Engineer: The starting design is a nanobody, and its target is a bacterial STAS domain-containing protein.
The target sequence is MTIDTAITQKENETEIMITGELDEQGAEQLKEAFTALLAQAPTVVKINLIGTEIMGSSAIGKILLFYKNFTVGGGRLSVINLAPHLLELFKELKLDSLFPIVGR
The nanobody sequence is QVQLVESGGGLVRTGGSLRLSCAASGSFSDLYIFKWYRQAPGLQREWIATIYPGRIRIYASSVEGRFTGSRENEETVYLYLNNLEPEDTAVYYCEVYDQYDKASYWGQGTQVTVSS

A model of the two together, with the target as the first chain:
Amino acid sequence: MTIDTAITQKENETEIMITGELDEQGAEQLKEAFTALLAQAPTVVKINLIGTEIMGSSAIGKILLFYKNFTVGGGRLSVINLAPHLLELFKELKLDSLFPIVGR
Amino acid sequence: QVQLVESGGGLVRTGGSLRLSCAASGSFSDLYIFKWYRQAPGLQREWIATIYPGRIRIYASSVEGRFTGSRENEETVYLYLNNLEPEDTAVYYCEVYDQYDKASYWGQGTQVTVSS
Repeated sequence: MTIDTAITQKENETEIMITGELDEQGAEQLKEAFTALLAQAPTVVKINLIGTEIMGSSAIGKILLFYKNFTVGGGRLSVINLAPHLLELFKELKLDSLFPIVGR
Repeated sequence: QVQLVESGGGLVRTGGSLRLSCAASGSFSDLYIFKWYRQAPGLQREWIATIYPGRIRIYASSVEGRFTGSRENEETVYLYLNNLEPEDTAVYYCEVYDQYDKASYWGQGTQVTVSS
């Protein structure tokens, strides 16, 4: 499935809003979107998942890889608008110990 | 050589909407990166959106939530201008960056006028 990615550069924060299914194909597209996002040299990133109901392990891996690369340079990440079942999944995986997560 | 045609400008009232289009043709259209700019009278040209291949779009904060870029196909992009305000009055330009040529091409611009 294809995803849509909208990146908005705000004053001291950049938001990436993802719409669509984050299956295997979506995870690869997410990696490409993270590359475009990093080219903007952000210091604060919010991943907005208001448009995402389905997320596979590959997409979680891409988010974790982005987190590691981004925070090595001093960047700060948060994930917002998680569907209830994704919020539970992220908590079970202890991702809230790495970066702030916020439900819908 | 890449040829570039912008269209869709016009006169609208405050709160109205327009769809701008930018059509570019060339050998490597799947590698095109489209960018939208605007220039209001007496001001510097302002970048407002970039549309990458693969449904990736980047927006300036000045147009957050009101403007939406889309890629119709490899050669054509749209910019949907919603909830327009008089401050959005400007000539809107499309730039195409051809990644193979490593060169940019510009359109002639399309006028958008928003009346109060």
How does it sit?

Analyst: It has no reliable placement on the target. All structures here, and all verdicts on whether a change helps or hurts binding, are computed rather than measured. Residues are numbered sequentially along each chain, without an antibody numbering scheme.

Engineer: What happens with R55→H and Y59→E together, in the nanobody's CDR2?

Analyst: With the start unplaced, neither old residue has a known partner. The pair is predicted to diminish binding. This design also lacks a dependable pose, so contacts offer no explanation, and neither change can be singled out.

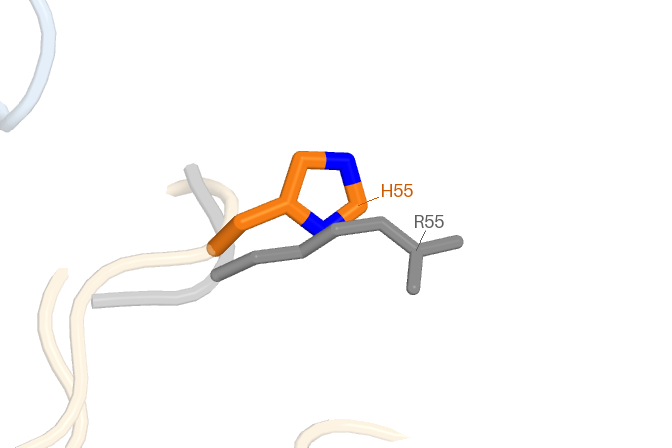
R55→H, with the old binder laid onto the new pose, the old side chain gray and the new one orange; target residues, blue in close-ups, are too distant to appear. Only one of the repeated predictions is pictured each time, with dashes for its possible hydrogen bonds; some don't hold up in repeat predictions, and the text doesn't count them.

Engineer: And I33→T, in the nanobody's CDR1?

Analyst: I33 likewise has no assignable contacts. Predicted affinity rises, and this design becomes the template, the best so far, on which further changes are made. It has a defined pose, with CDR2 running along the edge of a target strand. T33 makes no lasting contact with the target, so the smaller, polar side chain may act indirectly, perhaps by letting the neighboring CDR2 settle.

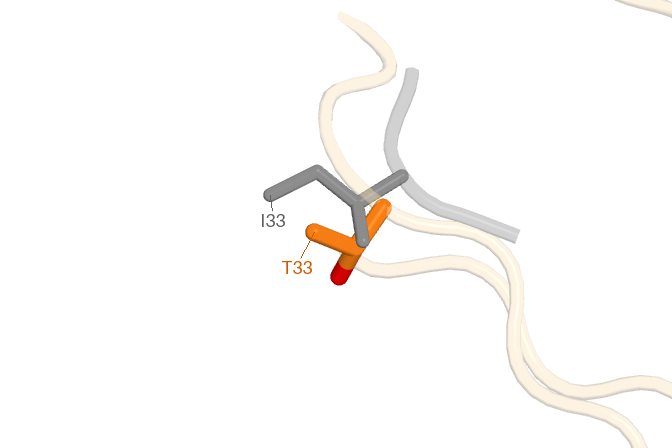
I33→T, with no target residue near enough to draw.

Engineer: What about Y52→D with Y59→I, both in CDR2?

Analyst: The binder's Y52 rests against A36 on a target helix. Its Y59 lies against target A6 and forms backbone hydrogen bonds with I7 and Q9, as neighboring strands in a sheet do. Predicted affinity falls sharply, and the pose becomes uncertain. A charge beside the nonpolar A36 could be costly, as could losing the ring over A6, but their effects can't be separated here.

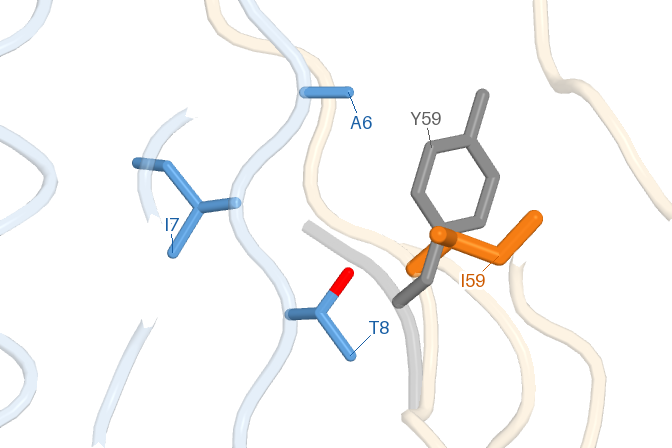
Y59→I, laid onto the template's pose, with target A6, I7 and T8.

Engineer: How does R57→V fare, in the middle of that CDR2 stretch?

Analyst: The backbone of R57 hydrogen-bonds to target T5 and I7. The change is computed to be strongly unfavorable, and the nanobody loses its clear placement. Valine can make the same backbone bonds and generally suits strands, so those contacts don't explain the loss. Arginine's positive charge near the target's acidic D4 may matter.

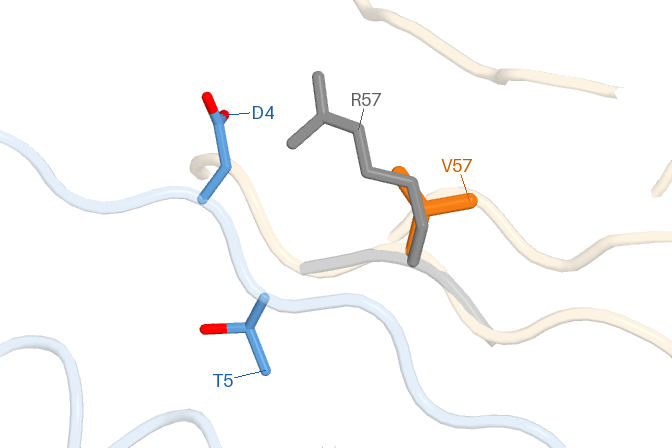
R57→V, laid onto the template's pose, beside target D4 and T5.

Engineer: Next door in the binder, what does I56→Q do?

Analyst: I56 nestles against E32 and A33 on the target helix. The design comes out behind in the prediction and has no trustworthy pose. Glutamine's polar amide is probably a poor substitute for a compact hydrocarbon against this part of the helix.

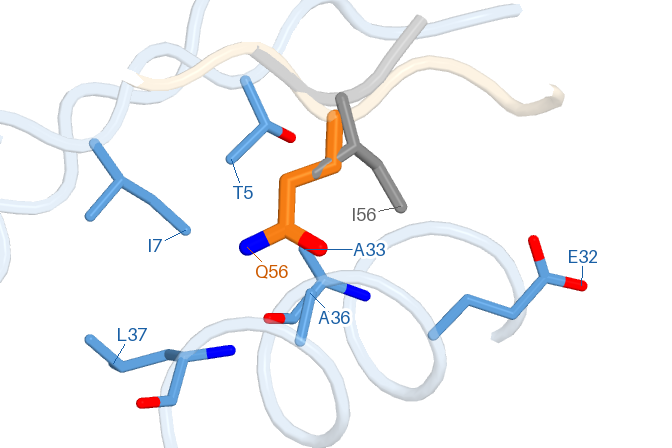
I56→Q, laid onto the template's pose, among target T5, I7, E32, A33, A36 and L37.

Engineer: Suppose the binder gets Y52→M alone?

Analyst: That replaces the ring resting on target A36. It is predicted to boost binding, so M52 joins T33 in the template. Methionine keeps the A36 contact, while the binder's I56 now also reaches A36 and its R57 forms a salt bridge with target D4. A flexible, nonpolar side chain may fit against the helix more easily than the ring, letting its neighbors settle closer.

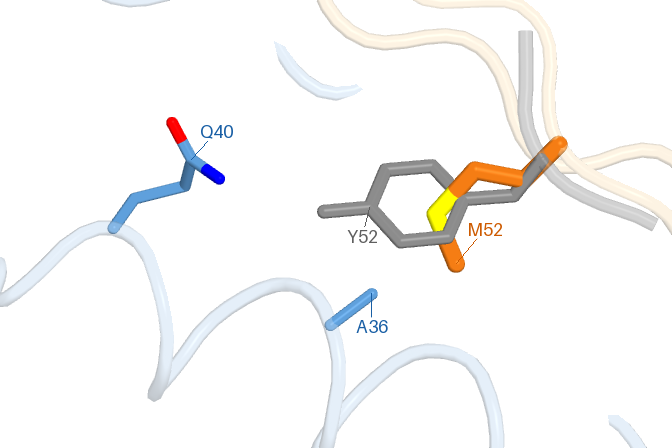
Y52→M, with target A36 and Q40.

Engineer: On that template, what about R55→A with I56→Y?

Analyst: R55 lies along target D4, forms a salt bridge with it, and bonds backbone to backbone with T5. I56 touches the helix at E32, A33 and A36. Predicted affinity is far lower, with no settled pose. Alanine can't make the salt bridge and tyrosine may crowd the helix; either could be responsible.

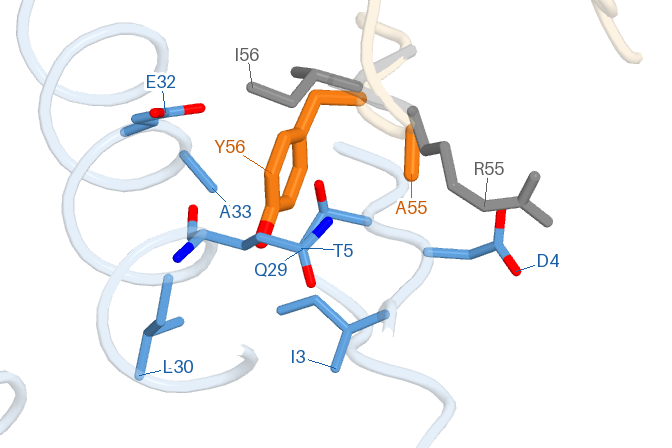
I56→Y and R55→A, laid onto the template's pose, with target residues including D4, T5, E32 and A33.

Engineer: How does R57→V behave with M52 in place?

Analyst: Here R57 has the salt bridge to target D4 as well as its backbone bonds to T5 and I7. The design comes out far behind in the prediction, again without a reliable placement. Valine is also costly in the earlier template, which lacks that bridge, so the bridge alone is unlikely to explain the preference for arginine.

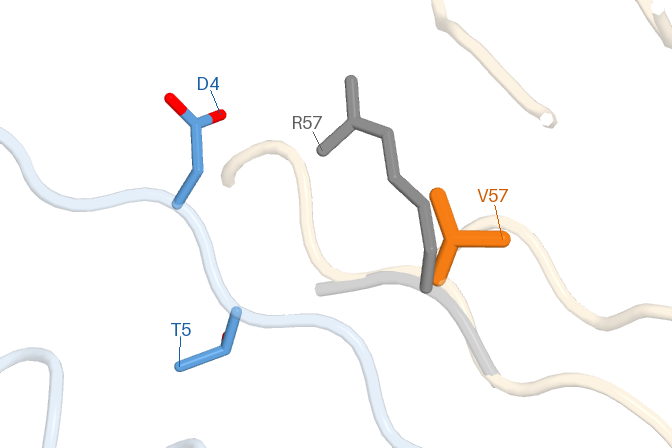
R57→V, laid onto the pose of the M52 template, near target D4 and T5.

Engineer: And valine at both preceding binder positions, R55→V and I56→V?

Analyst: R55 holds target D4 and T5, while I56 meets E32, A33 and A36. Together the changes are predicted to diminish binding greatly, and the docking becomes unclear. One removes the charge facing D4 and the other shortens the reach toward the helix. Either may contribute, so this doesn't show whether V56 alone would be tolerated.

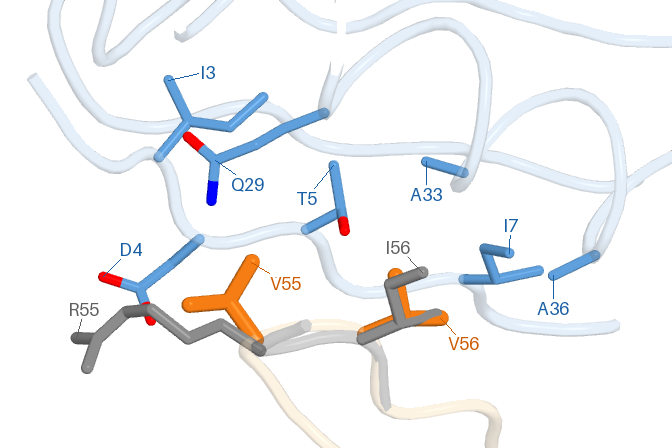
I56→V and R55→V, laid onto the template's pose, with target residues including D4, T5, A33 and A36.

Engineer: Over in the nanobody's CDR3, what do Q99→K and A103→R do?

Analyst: Neither old residue touches the target consistently. Predicted affinity is higher, and both changes enter the template alongside T33 and M52. The new residues make no persistent target contact either, so contacts don't explain the gain. Added positive charge might complement this acidic target at a distance, or the loop might shift, but neither change can take the credit alone.

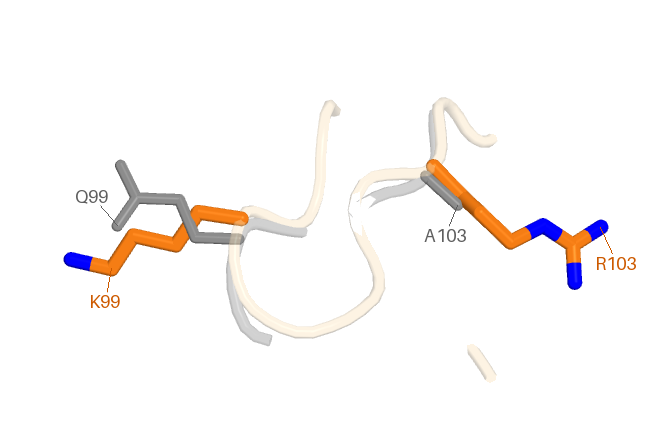
Q99→K and A103→R, with no target residue close enough to show.

Engineer: Back in CDR2, what comes of I58→L?

Analyst: I58 sits against I7 on the target's strand and Q40 on its helix. The swap is computed to be highly unfavorable. Leucine still touches both, but the binder's I56 loses its contact with A36. Leucine has the same size as isoleucine and branches farther from the backbone, which suggests that exact shape here sets how the neighboring residues meet the helix.

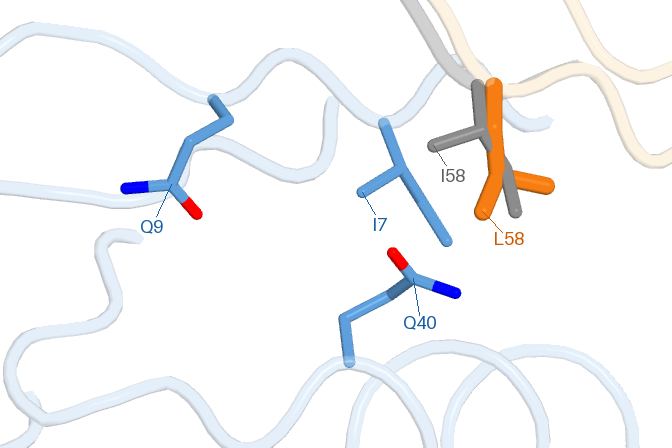
I58→L, with target I7, Q9 and Q40.

Engineer: What if the binder's Y59 loses its hydroxyl, with Y59→F?

Analyst: Y59 covers target A6 and pairs its backbone with I7 and Q9. Predicted affinity falls, and the template stands. F59 keeps the backbone bonds but no longer rests on A6. The hydroxyl has no identified hydrogen bond to the target, so it may help by extending or positioning the ring.

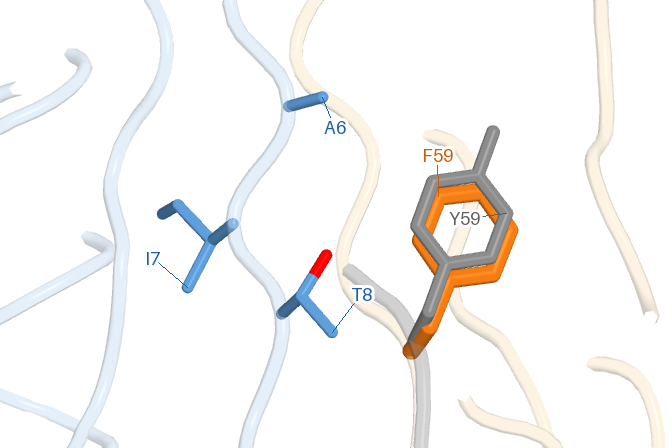
Y59→F, beside target A6, I7 and T8.

Engineer: And with no side chain there, Y59→G?

Analyst: That removes the whole ring lying over target A6, at a position whose backbone binds I7 and Q9. The design lands far behind in the prediction and can't be placed with confidence. Glycine offers nothing to cover A6, and its flexibility probably loosens the paired strand.

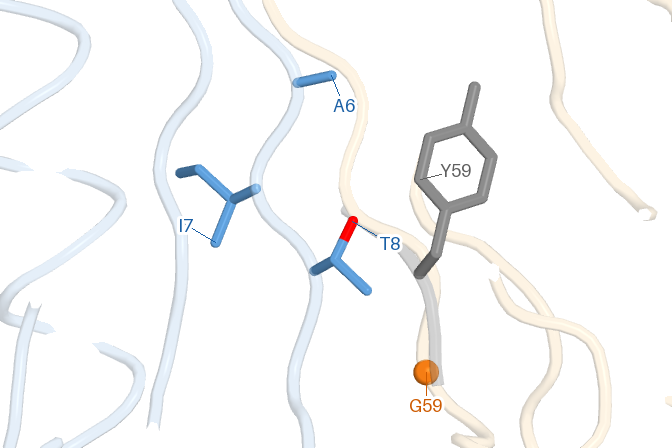
Y59→G, laid onto the template's pose, with target A6, I7 and T8.

Engineer: What does I56→M do in the binder?

Analyst: It replaces the isoleucine seated against target E32, A33 and A36. Predicted affinity drops steeply, and no dependable pose remains. Methionine is nonpolar too, so hydrophobicity alone seems insufficient. This spot probably favors isoleucine's compact, branched shape over a longer, flexible chain.

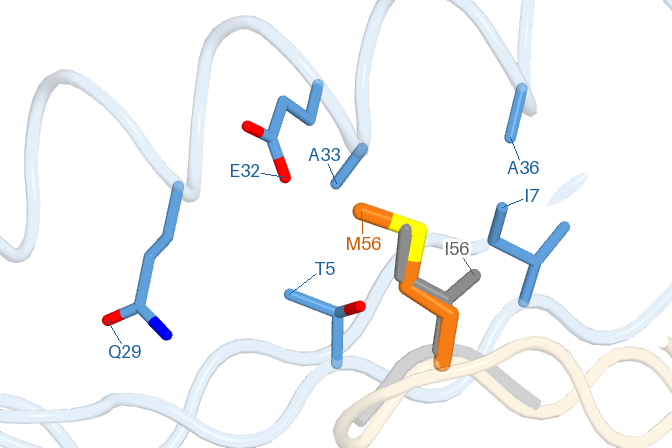
I56→M, laid onto the template's pose, with target residues including E32, A33 and A36.

Engineer: How about R55→S by itself?

Analyst: In this template, the binder's R55 hydrogen-bonds to the backbone of target I3, besides lying along D4, forming the salt bridge and pairing with T5. The change is predicted to diminish binding substantially. Serine keeps only the backbone bond to T5. It is short and uncharged, so the loss suggests that arginine's reach and charge matter beyond the strand pairing.

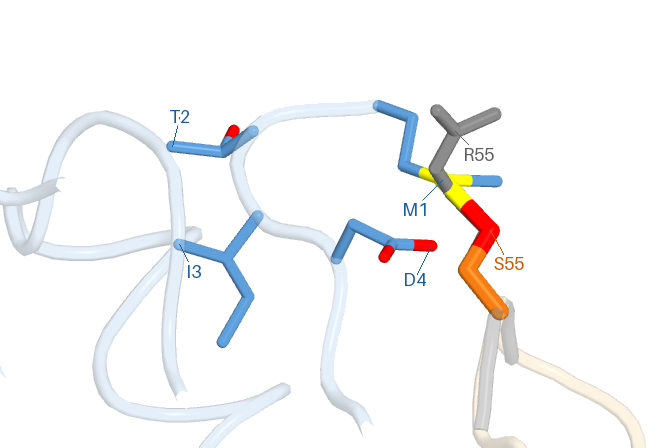
R55→S, with target M1, T2, I3 and D4.

Engineer: What is the result of Y59→M?

Analyst: The binder's tyrosine again starts against target A6, with backbone bonds to I7 and Q9. Predicted affinity is lower. M59 keeps only the I7 bond, and the binder's framework residue S61 also loses its backbone bond to Q9, although R57 now touches A6. The strand pairing appears to fray at the Q9 end without the ring.

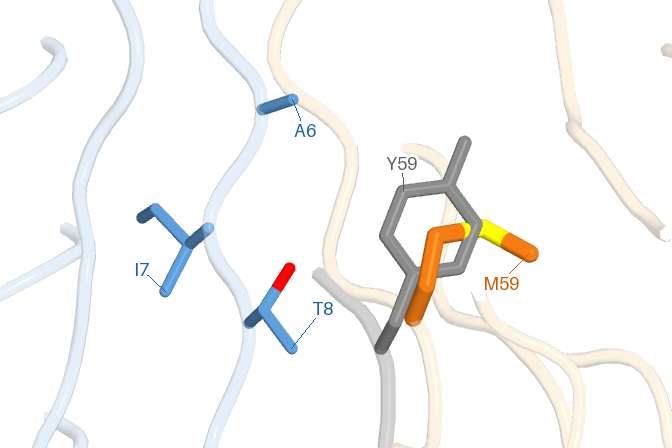
Y59→M, near target A6, I7 and T8.

Engineer: And I56→G?

Analyst: This takes away the binder side chain that meets target E32, A33 and A36. It is computed to be very unfavorable, leaving the placement unresolved. Glycine likely leaves a gap against the helix and makes CDR2 floppier. With glutamine and methionine also behind, the position seems to need a close match in both shape and chemistry.

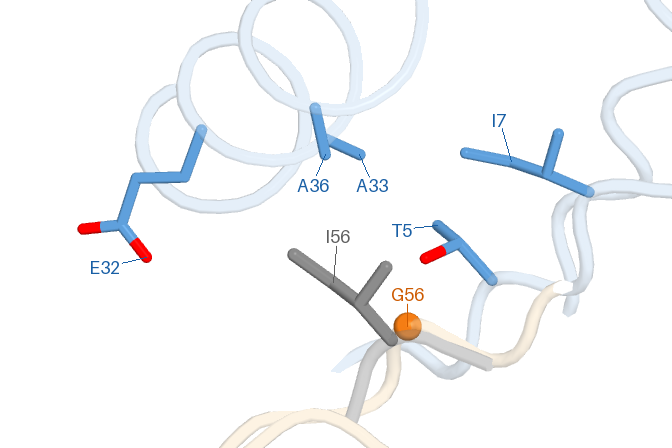
I56→G, laid onto the template's pose, with target T5, I7, E32, A33 and A36.

Engineer: How does the binder do with Y59→V?

Analyst: Valine replaces the residue that covers target A6 and bonds to the I7 and Q9 backbone. Predicted affinity falls a long way, and the pose is no longer well defined. A liking for strands is apparently not enough. The larger phenylalanine and methionine cost less than valine or glycine, suggesting that this position needs reach across the target strand.

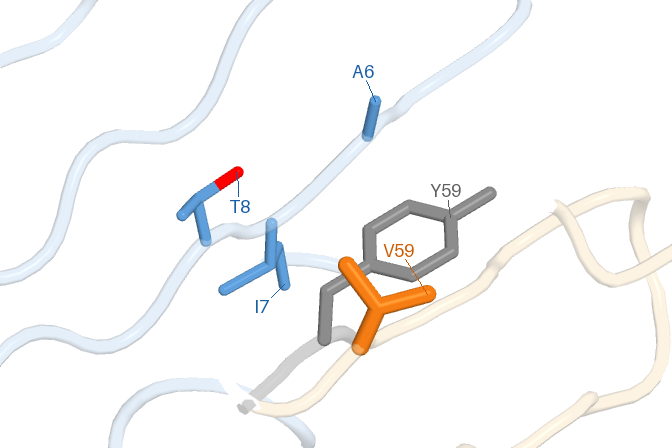
Y59→V, with target A6, I7 and T8.

Engineer: What about R55→Y?

Analyst: The binder's R55 engages the backbone of target I3 and T5 and the acidic side chain of D4. Tyrosine comes out far behind in the prediction. It lies against T2 and D4 and keeps the T5 bond, but loses the I3 hydrogen bond and the salt bridge. The binder's R57 picks up a bridge to D4, without making up the difference. As with serine, the missing charged, hydrogen-bonding tip is the likely cause.

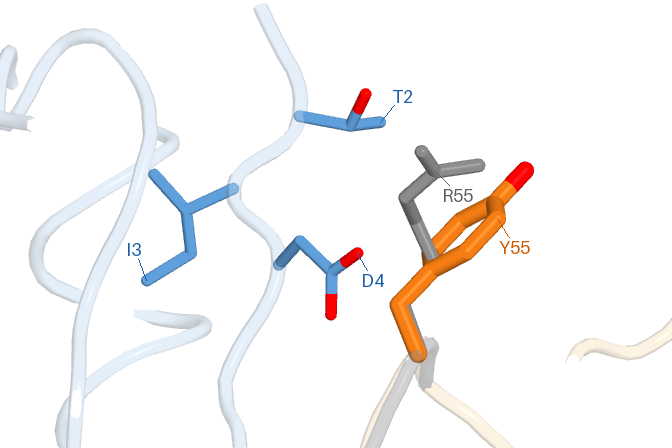
R55→Y, with target T2, I3 and D4.

Engineer: Which design is best overall?

Analyst: The template carrying I33→T, Y52→M, Q99→K and A103→R. Its predicted affinity is far higher than the start's, and its interface is modelled with confidence.
Its sequence is QVQLVESGGGLVRTGGSLRLSCAASGSFSDLYTFKWYRQAPGLQREWIATIMPGRIRIYASSVEGRFTGSRENEETVYLYLNNLEPEDTAVYYCEVYDKYDKRSYWGQGTQVTVSS

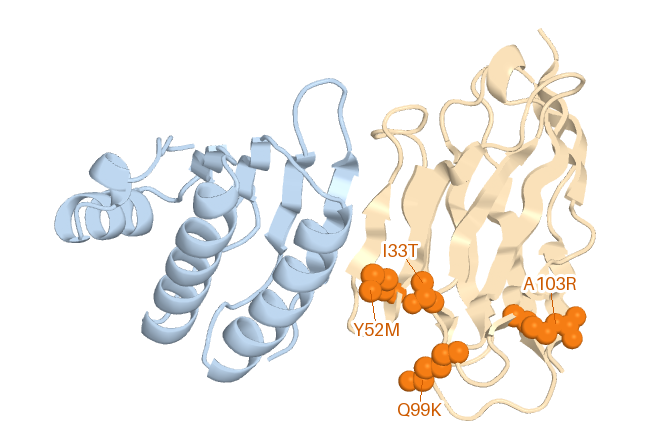
The whole final complex, with the target pale blue, the binder pale orange and the side chains that differ from the start as orange spheres.

Engineer: So what does this target want from a binder?

Analyst: The predictions favor a CDR2 that pairs with the target's strand from T5 to Q9, through the backbones of binder R55, R57, Y59 and the adjoining S61. Along that strand they favor arginine at 55 to reach D4 and I3, arginine over valine at 57, and tyrosine at 59 to cover A6.

Against the helix they favor closely fitting nonpolar side chains: methionine at 52 on A36, isoleucine at 56 on E32, A33 and A36, and isoleucine at 58 between I7 and Q40. The binder's framework extends the interface, with W47 against target Q9, S61 against K10, and E64 touching T8 and forming a salt bridge with K10, though no design changes those positions. Away from the contacts, T33 and the K99 and R103 pair are favored for reasons that remain uncertain.

What the predictions argue against is removing the positive charge at 55 or 57, putting a small residue at 59, or altering the shape at 56 or 58, even with another nonpolar side chain.